Interviewer: What is the starting design, and how does it sit on its target?

The target is a RelE/ParE family toxin of a type II toxin-antitoxin system from Balneolaceae: MKLILFTGAAREDYQEAKKWYSEIDQHLGEHFESSIDHALRRVLENPVQFPIVSGDTRKALVRRFPFSVFYIIDEFNIVITAILHHRRNPKHQNR

The binder is a nanobody, numbered sequentially along its chain: EVQLVESGGGLVQAGGSLRLSCVASGITHDLLQMAWYRQPPGNERDWVATIVLQITSYADSVKGRFTVSRDNAKNTLYLQMNSLEPEDTATYYCWDPQSNIWGQGTLVTVSS

Computed backbone of the complex, before any changes:
């Protein structure tokens, strides 16, 4: 089983988004975390099931939230490179 | 600034159980990703378990016997070790891969 690693940028993306939802409603922040967890479990189950969107980077949609998890597959790892809101222009990601 | 402190090690007979704790200080965030490693006497550190959000992974040698968990309110990572064997004797470390910070370790000795 491959290991999941977050880049520093992806960790910041997650924390910012969770903070945003939690400040609206604590339960919403918890649901966001659960939806990210679910997306990661699907990536681990079959890393190639989600489409490549640029270079080697794949995009998995986050259930019930307008976010996507971006990742690459390494020999031993799945590297989460970004967690971005759908309204952000991917060109500005610089990641 | 970030410090990790392990505790809960000790001497236990084979077949016994221990629960290790790793308390993170200097952090106000959720524990997103953390890991347990162990160093048997005279050997290199070996990976034991990793937790990412709620997803847990284990080395084959400990699957079914060890369980990693966390309590975000207390910034604490746990390792529940059951059915201990003499081969589990080691110093156990927690590790934060983001900061590359290790704890000082807690010694577990499993006797026959």
């Amino acid at each position: 089983m491959k290991l999941i690693l977050f880049t520093g940028a992806a960790r910041e993306d997650y924390q910012e988004a969770k903070k945003w939802y939690s400040e609206i409603d604590q339960h919403l922040g918890e649901h966001f975390e659960s939806s990210i967890d679910h997306a990661l479990r699907r990536v681990l189950e079959n890393p190639v099931q989600f489409p490549i969107v640029s270079g080697d980077t794949r995009k998995a949609l986050v259930r019930r939230f307008p976010f996507s998890v971006f990742y690459i597959i390494d020999e031993f790892n799945i590297v989460i490179t970004a967690i971005l809101h759908h309204r952000r222009n991917p060109k500005h990601q610089n990641r | 600034e970030v410090q990790l402190v392990e505790s809960g090690g000790g001497l236990v007979q084979a077949g016994g159980s221990l629960r290790l704790s790793c308390v993170a200080s200097g952090i106000t965030h959720d524990l997103l990703q953390m890991a347990w490693y162990r160093q048997p006497p005279g050997n290199e550190r070996d990976w034991v378990a990793t937790i990412v959000l709620q997803i847990t992974s284990y080395a084959d040698s400990v699957k079914g016997r060890f369980t990693v968990s966390r309590d975000n309110a207390k910034n604490t990572l746990y390792l529940q070790m059951n059915s201990l064997e003499p081969e589990d004797t080691a110093t156990y470390y927690c590790w934060d891969p983001q900061s590359n910070i290790w704890g000082q370790g807690t010694l577990v000795t499993v006797s026959s």

Designer: Every structure and every effect on binding here comes from computational prediction, not measurement. The nanobody covers a strand and neighboring helices of the toxin. Its CDR1 lies against target Phe6, Arg11 and Tyr14, with binder Asp30 forming a salt bridge to target Lys18. CDR2 reaches from the strand to the helix carrying target Asp37, Leu40 and Arg41. Framework Trp47 rests on target Leu3, and CDR3 touches target Arg11.

Interviewer: The first candidate changes isoleucine 55 to alanine. This CDR2 residue rests against target Leu40, Arg41 and Leu44. What happens?

Designer: Predicted binding is sharply reduced, and no reliable placement of the nanobody emerges. Alanine is probably too short to cover that largely nonpolar patch.

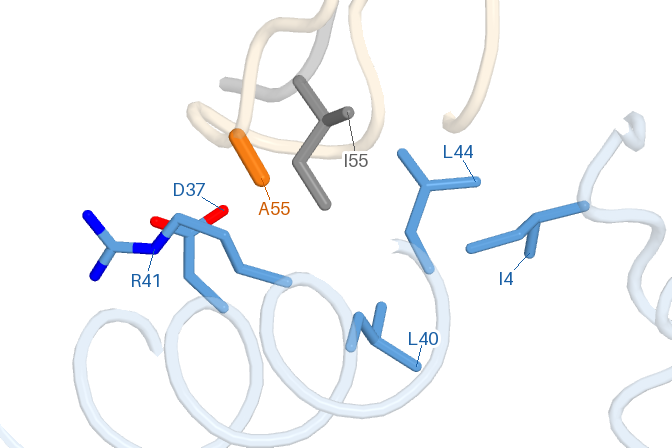
Isoleucine 55 to alanine near target Leu40, Arg41 and Leu44, with the old side chain gray, the new one orange and target residues blue. Each close-up shows one of several predicted models, with close polar atoms joined by dashes; only those that persist from model to model count as bonds in the text.

Interviewer: What about glutamine 98 to tryptophan, where CDR3 leans on target Arg11?

Designer: Predicted binding is essentially unchanged, so the starting design remains the incumbent, the best so far. Tryptophan also lies against Arg11, and its extra bulk apparently adds little.

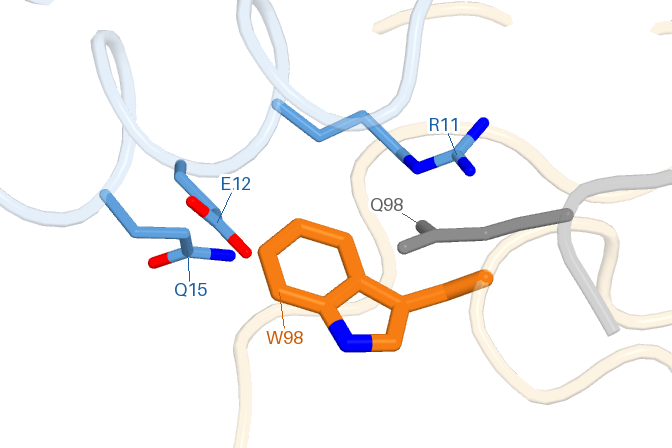
Glutamine 98 to tryptophan beside target Arg11, Glu12 and Gln15.

Interviewer: And valine 52 to phenylalanine? The CDR2 valine touches target Ile4 and Phe6.

Designer: That is predicted to be very damaging, leaving the binder's position uncertain. The ring may be too large for the space beside the strand.

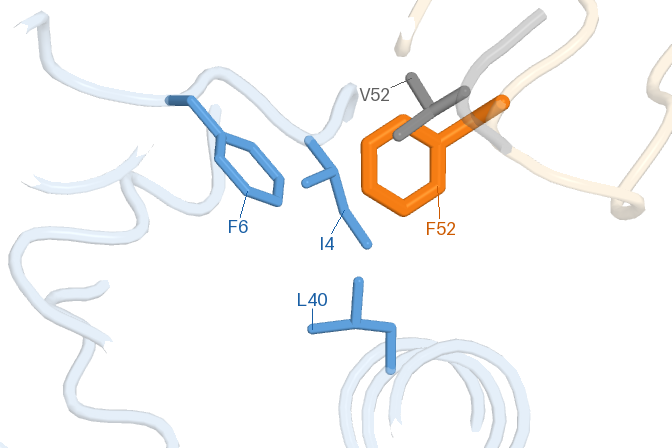
Valine 52 to phenylalanine near target Ile4, Phe6 and Leu40.

Interviewer: Next is glutamine 54 to arginine, in CDR2, where the backbone hydrogen-bonds to target Asp37 and Arg41.

Designer: Predicted binding is improved, and this candidate becomes the incumbent. Arginine keeps those backbone bonds and adds a hydrogen bond to target Ser34. Its positive charge may also suit the nearby acidic target residues Glu33 and Asp37.

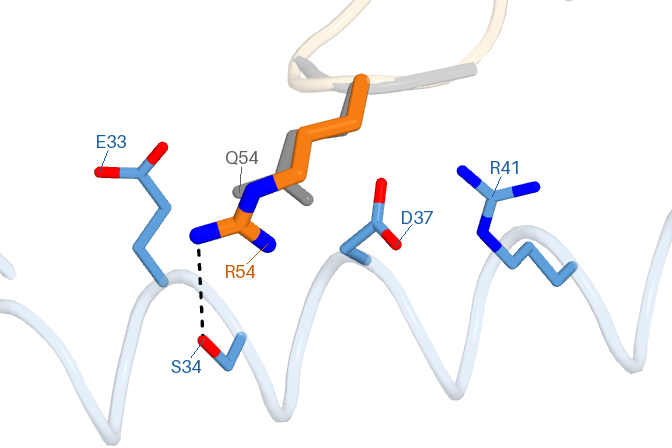
Glutamine 54 to arginine with target Glu33, Ser34, Asp37 and Arg41.

Interviewer: How does valine 52 to leucine fare, against the same target Ile4 and Phe6?

Designer: It is computed to be strongly unfavorable. Leucine keeps both contacts and reaches target Leu40, but binder Asp30 loses its salt bridge to Lys18. Taken with phenylalanine, this suggests that extra bulk here disturbs how the nanobody sits.

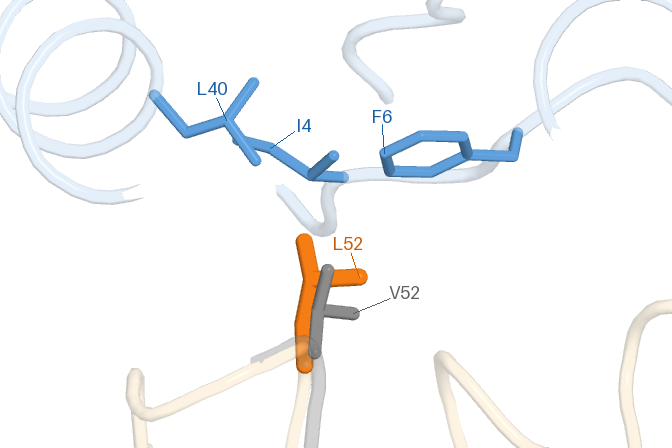
Valine 52 to leucine near target Ile4, Phe6 and Leu40.

Interviewer: In CDR3, what of proline 97 to aspartate? The proline only grazes target Arg11.

Designer: The substitution is predicted to be tolerated, without a gain, and is not kept. Aspartate forms a salt bridge with Arg11, and binder Arg54 forms one with target Glu33. The contacts don't explain why these add so little.

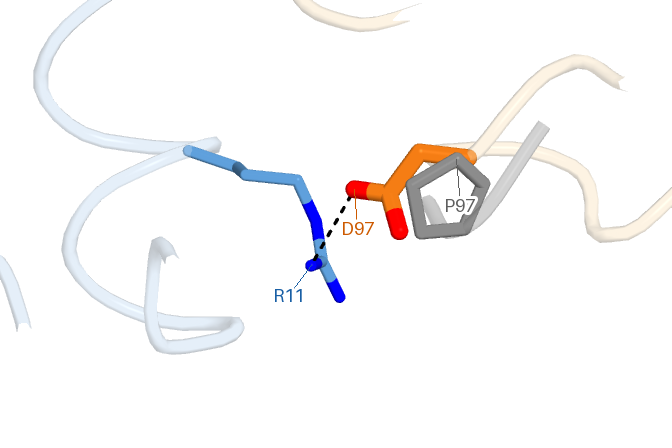
Proline 97 to aspartate beside target Arg11.

Interviewer: Now leucine 53 to histidine. This CDR2 leucine nestles among target Tyr14, Glu33, Ile36 and Asp37.

Designer: That is predicted to be very harmful, and no dependable arrangement of the complex appears. Despite the acids, the site probably wants a nonpolar side chain against Tyr14 and Ile36, which a polar ring supplies poorly.

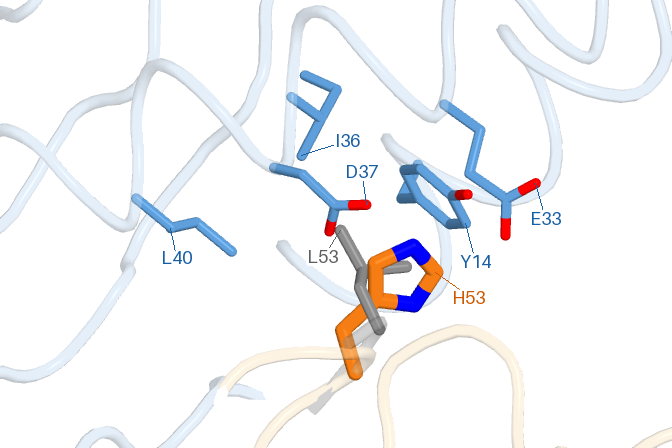
Leucine 53 to histidine among target Tyr14, Glu33, Ile36 and Asp37.

Interviewer: What does isoleucine 55 to histidine do at target Leu40, Arg41 and Leu44?

Designer: Predicted binding is greatly reduced. Histidine touches Arg41 and its backbone bonds to target Asp37, but it misses both leucines. Binder Trp47 also leaves target Leu3, Val52 leaves Phe6, and Arg54 loses its bond to Arg41. Nonpolar contact here seems to steady the wider interface.

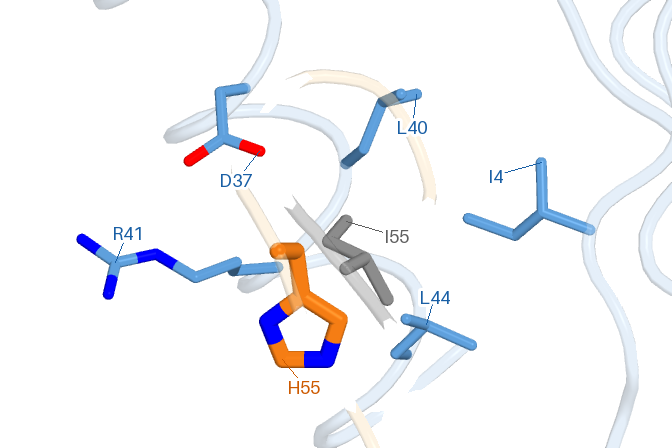
Isoleucine 55 to histidine near target Asp37, Leu40, Arg41 and Leu44.

Interviewer: And isoleucine 55 to threonine, a smaller branched residue at that patch?

Designer: It is predicted to be highly damaging. Threonine hydrogen-bonds to target Asp37 but gives up Leu40 and Leu44, and the binder suffers the same losses elsewhere as with histidine. Branching alone apparently cannot replace isoleucine's nonpolar reach.

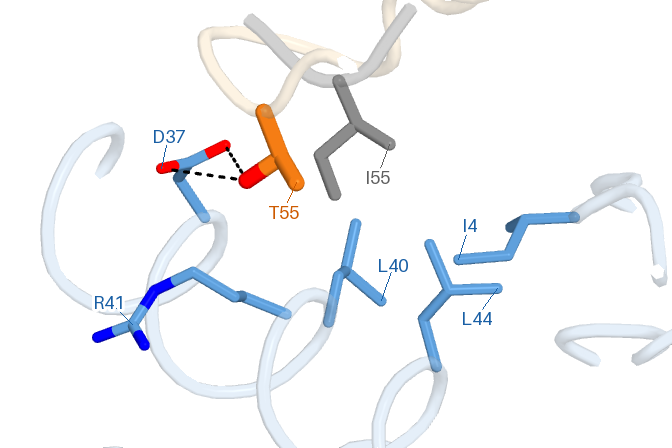
Isoleucine 55 to threonine near target Asp37, Leu40, Arg41 and Leu44.

Interviewer: What about leucine 53 to isoleucine, amid target Tyr14, Glu33, Ile36 and Asp37?

Designer: That is predicted to be harmless but no better, so leucine stays. Isoleucine touches the same residues, suggesting that nonpolar character at this size matters more than exact shape.

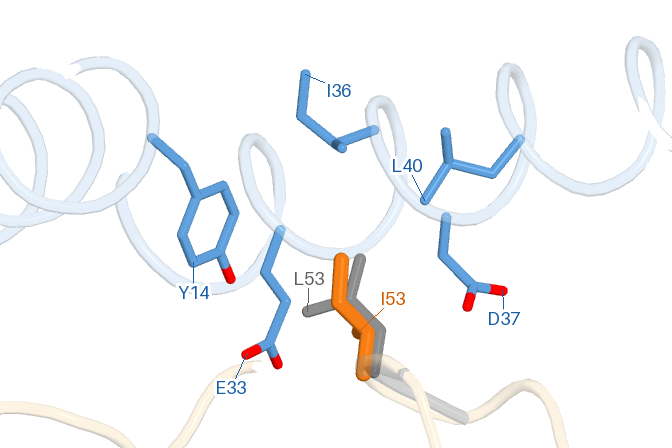
Leucine 53 to isoleucine among target Tyr14, Glu33, Ile36 and Asp37.

Interviewer: In CDR1, take leucine 32 to arginine. The leucine lies against target Phe6, Arg11 and Tyr14.

Designer: This is computed to be very unfavorable. Arginine finds no lasting contact, the nanobody shifts, and binder Leu31 takes over at Phe6 and Tyr14. A positive charge probably fits badly between aromatic rings and target Arg11.

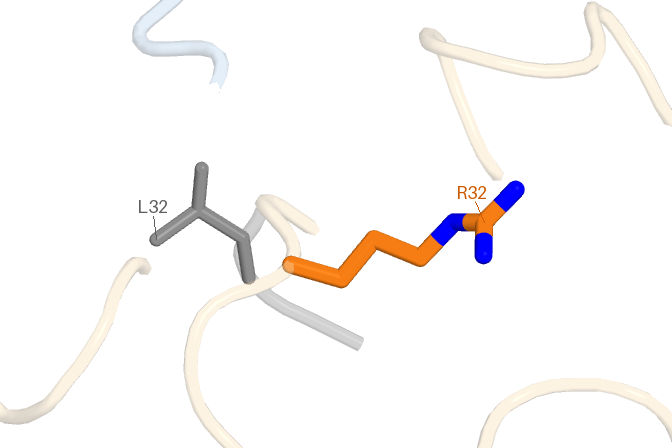
Leucine 32 to arginine, with the old binder laid onto the new pose and no target residue close enough to draw.

Interviewer: And its neighbor, glutamine 33 to arginine? In the incumbent, that glutamine only brushes target Ile4, Leu5, Phe6 and Arg11.

Designer: Predicted binding is much reduced. Arginine lies along target Leu3 and Leu5 and bonds to the Ile4 backbone, while binder Trp47 loses Leu3. It may crowd the tryptophan, and its charge may be unwelcome near target Arg11.

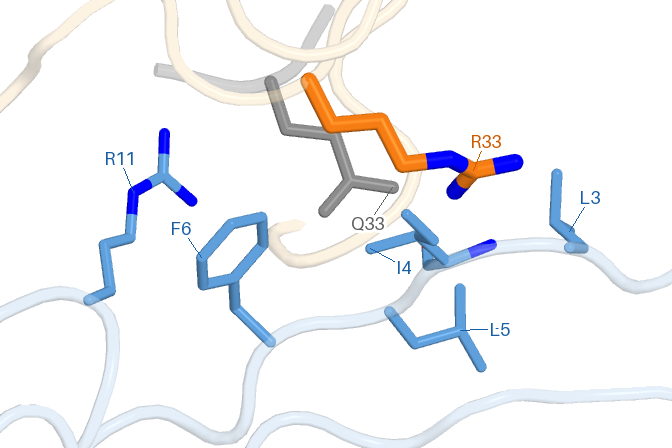
Glutamine 33 to arginine near target Leu3, Ile4, Leu5 and Arg11.

Interviewer: What of threonine 56 to valine, at a CDR2 position that scarcely reaches target Met1?

Designer: Predicted binding is about unchanged, and the incumbent stands. Valine has no consistent target contact, so the position looks peripheral, although binder Arg54 gains a salt bridge with target Glu33.

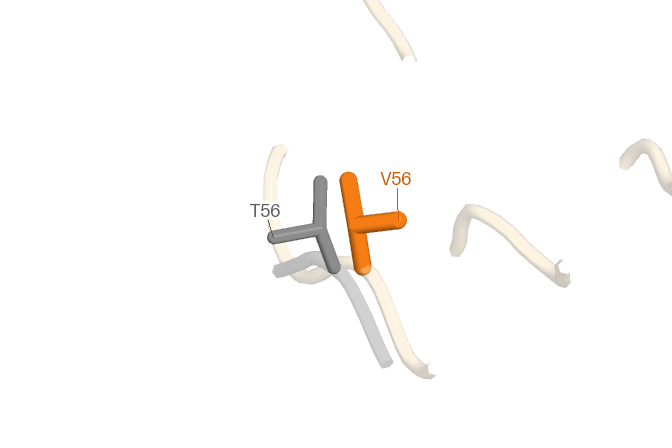
Threonine 56 to valine, with no target residue close enough to draw.

Interviewer: How about isoleucine 55 to glutamine, again facing target Leu40, Arg41 and Leu44?

Designer: It is predicted to be very harmful. Glutamine hydrogen-bonds to target Asp37 and touches Arg41, but leaves both leucines. Salt bridges appear elsewhere, yet polar contacts seemingly cannot make up for that loss.

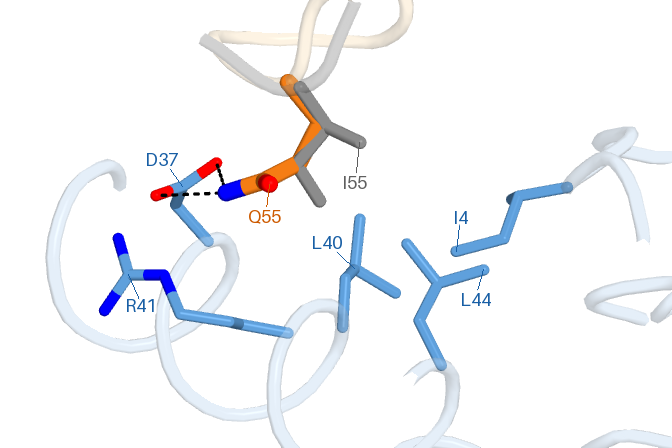
Isoleucine 55 to glutamine near target Asp37, Leu40, Arg41 and Leu44.

Interviewer: Then glutamine 33 to glutamate, where the binder lightly touches the target strand and Arg11?

Designer: This is predicted to be advantageous and joins Arg54 in the new incumbent. Glutamate forms a salt bridge with target Arg11, although binder His29 loses target Gln15 and Leu53 loses Tyr14. Since arginine here had the opposite predicted effect, complementary charge is the likely reason.

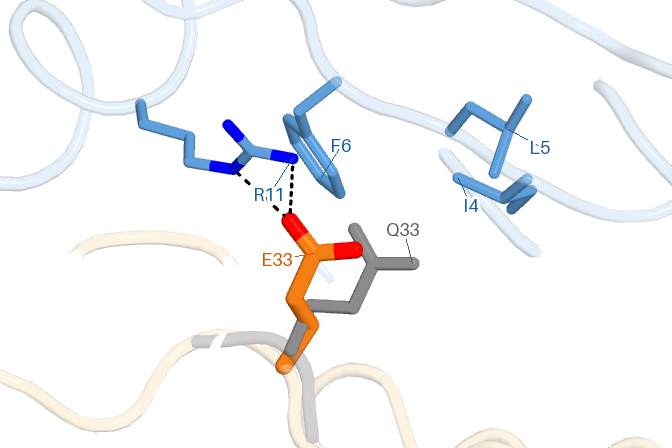
Glutamine 33 to glutamate near target Ile4, Leu5, Phe6 and Arg11.

Interviewer: And leucine 32 to phenylalanine, against target Phe6, Arg11 and Tyr14?

Designer: It is computed to be favorable and is carried forward. Phenylalanine keeps those partners, binder Leu53 regains Tyr14, and binder Gln98 hydrogen-bonds to target Gln15. The broader ring probably fills this aromatic site more fully.

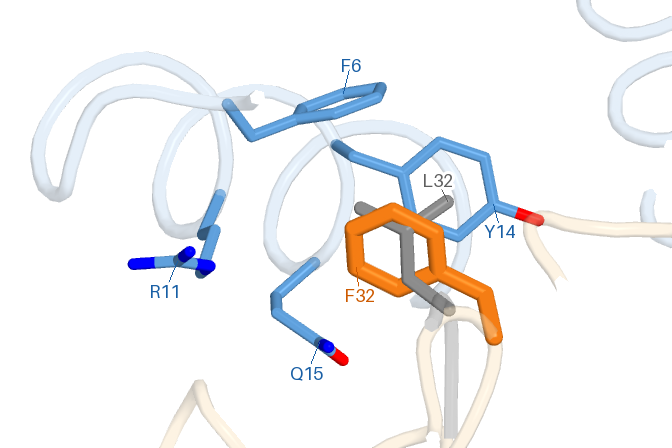
Leucine 32 to phenylalanine with target Phe6, Arg11, Tyr14 and Gln15.

Interviewer: Which design comes out best overall?

Designer: The one combining glutamine 54 to arginine, glutamine 33 to glutamate and leucine 32 to phenylalanine. Its predicted binding is greatly improved over the start, and its interface is modelled with confidence.

Its sequence is: EVQLVESGGGLVQAGGSLRLSCVASGITHDLFEMAWYRQPPGNERDWVATIVLRITSYADSVKGRFTVSRDNAKNTLYLQMNSLEPEDTATYYCWDPQSNIWGQGTLVTVSS

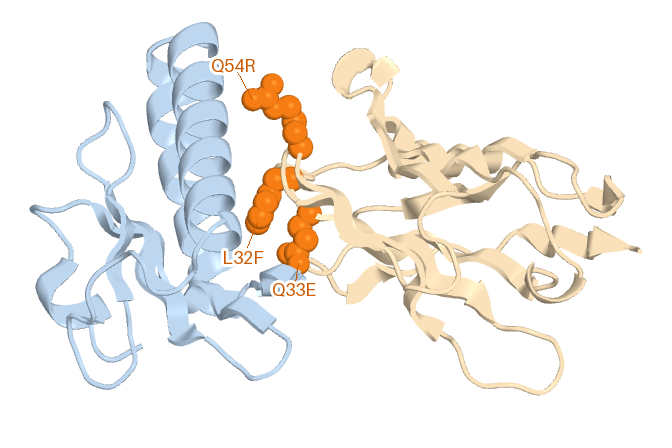
The whole final complex, with the target pale blue, the binder pale orange and the side chains that differ from the start as orange spheres.

Interviewer: So what does this target want from a binder?

Designer: The predictions favor a closely fitted nonpolar center. That means isoleucine at binder position 55 against target Leu40 and Leu44, a compact valine at 52 by Phe6, leucine or isoleucine at 53 against Tyr14 and Ile36, and phenylalanine at 32 by Phe6 and Tyr14. Around it they favor matched charges: glutamate at binder position 33 facing target Arg11, and arginine at 54 near the acidic helix, though its side-chain contacts vary between models. The substitutions tried at 56, 97 and 98 make little difference.

The predictions argue against shrinking position 55, putting polar residues at 53 or 55, enlarging 52, and placing arginine at 32 or 33. New hydrogen bonds and salt bridges do not appear to repay the loss of that nonpolar fit.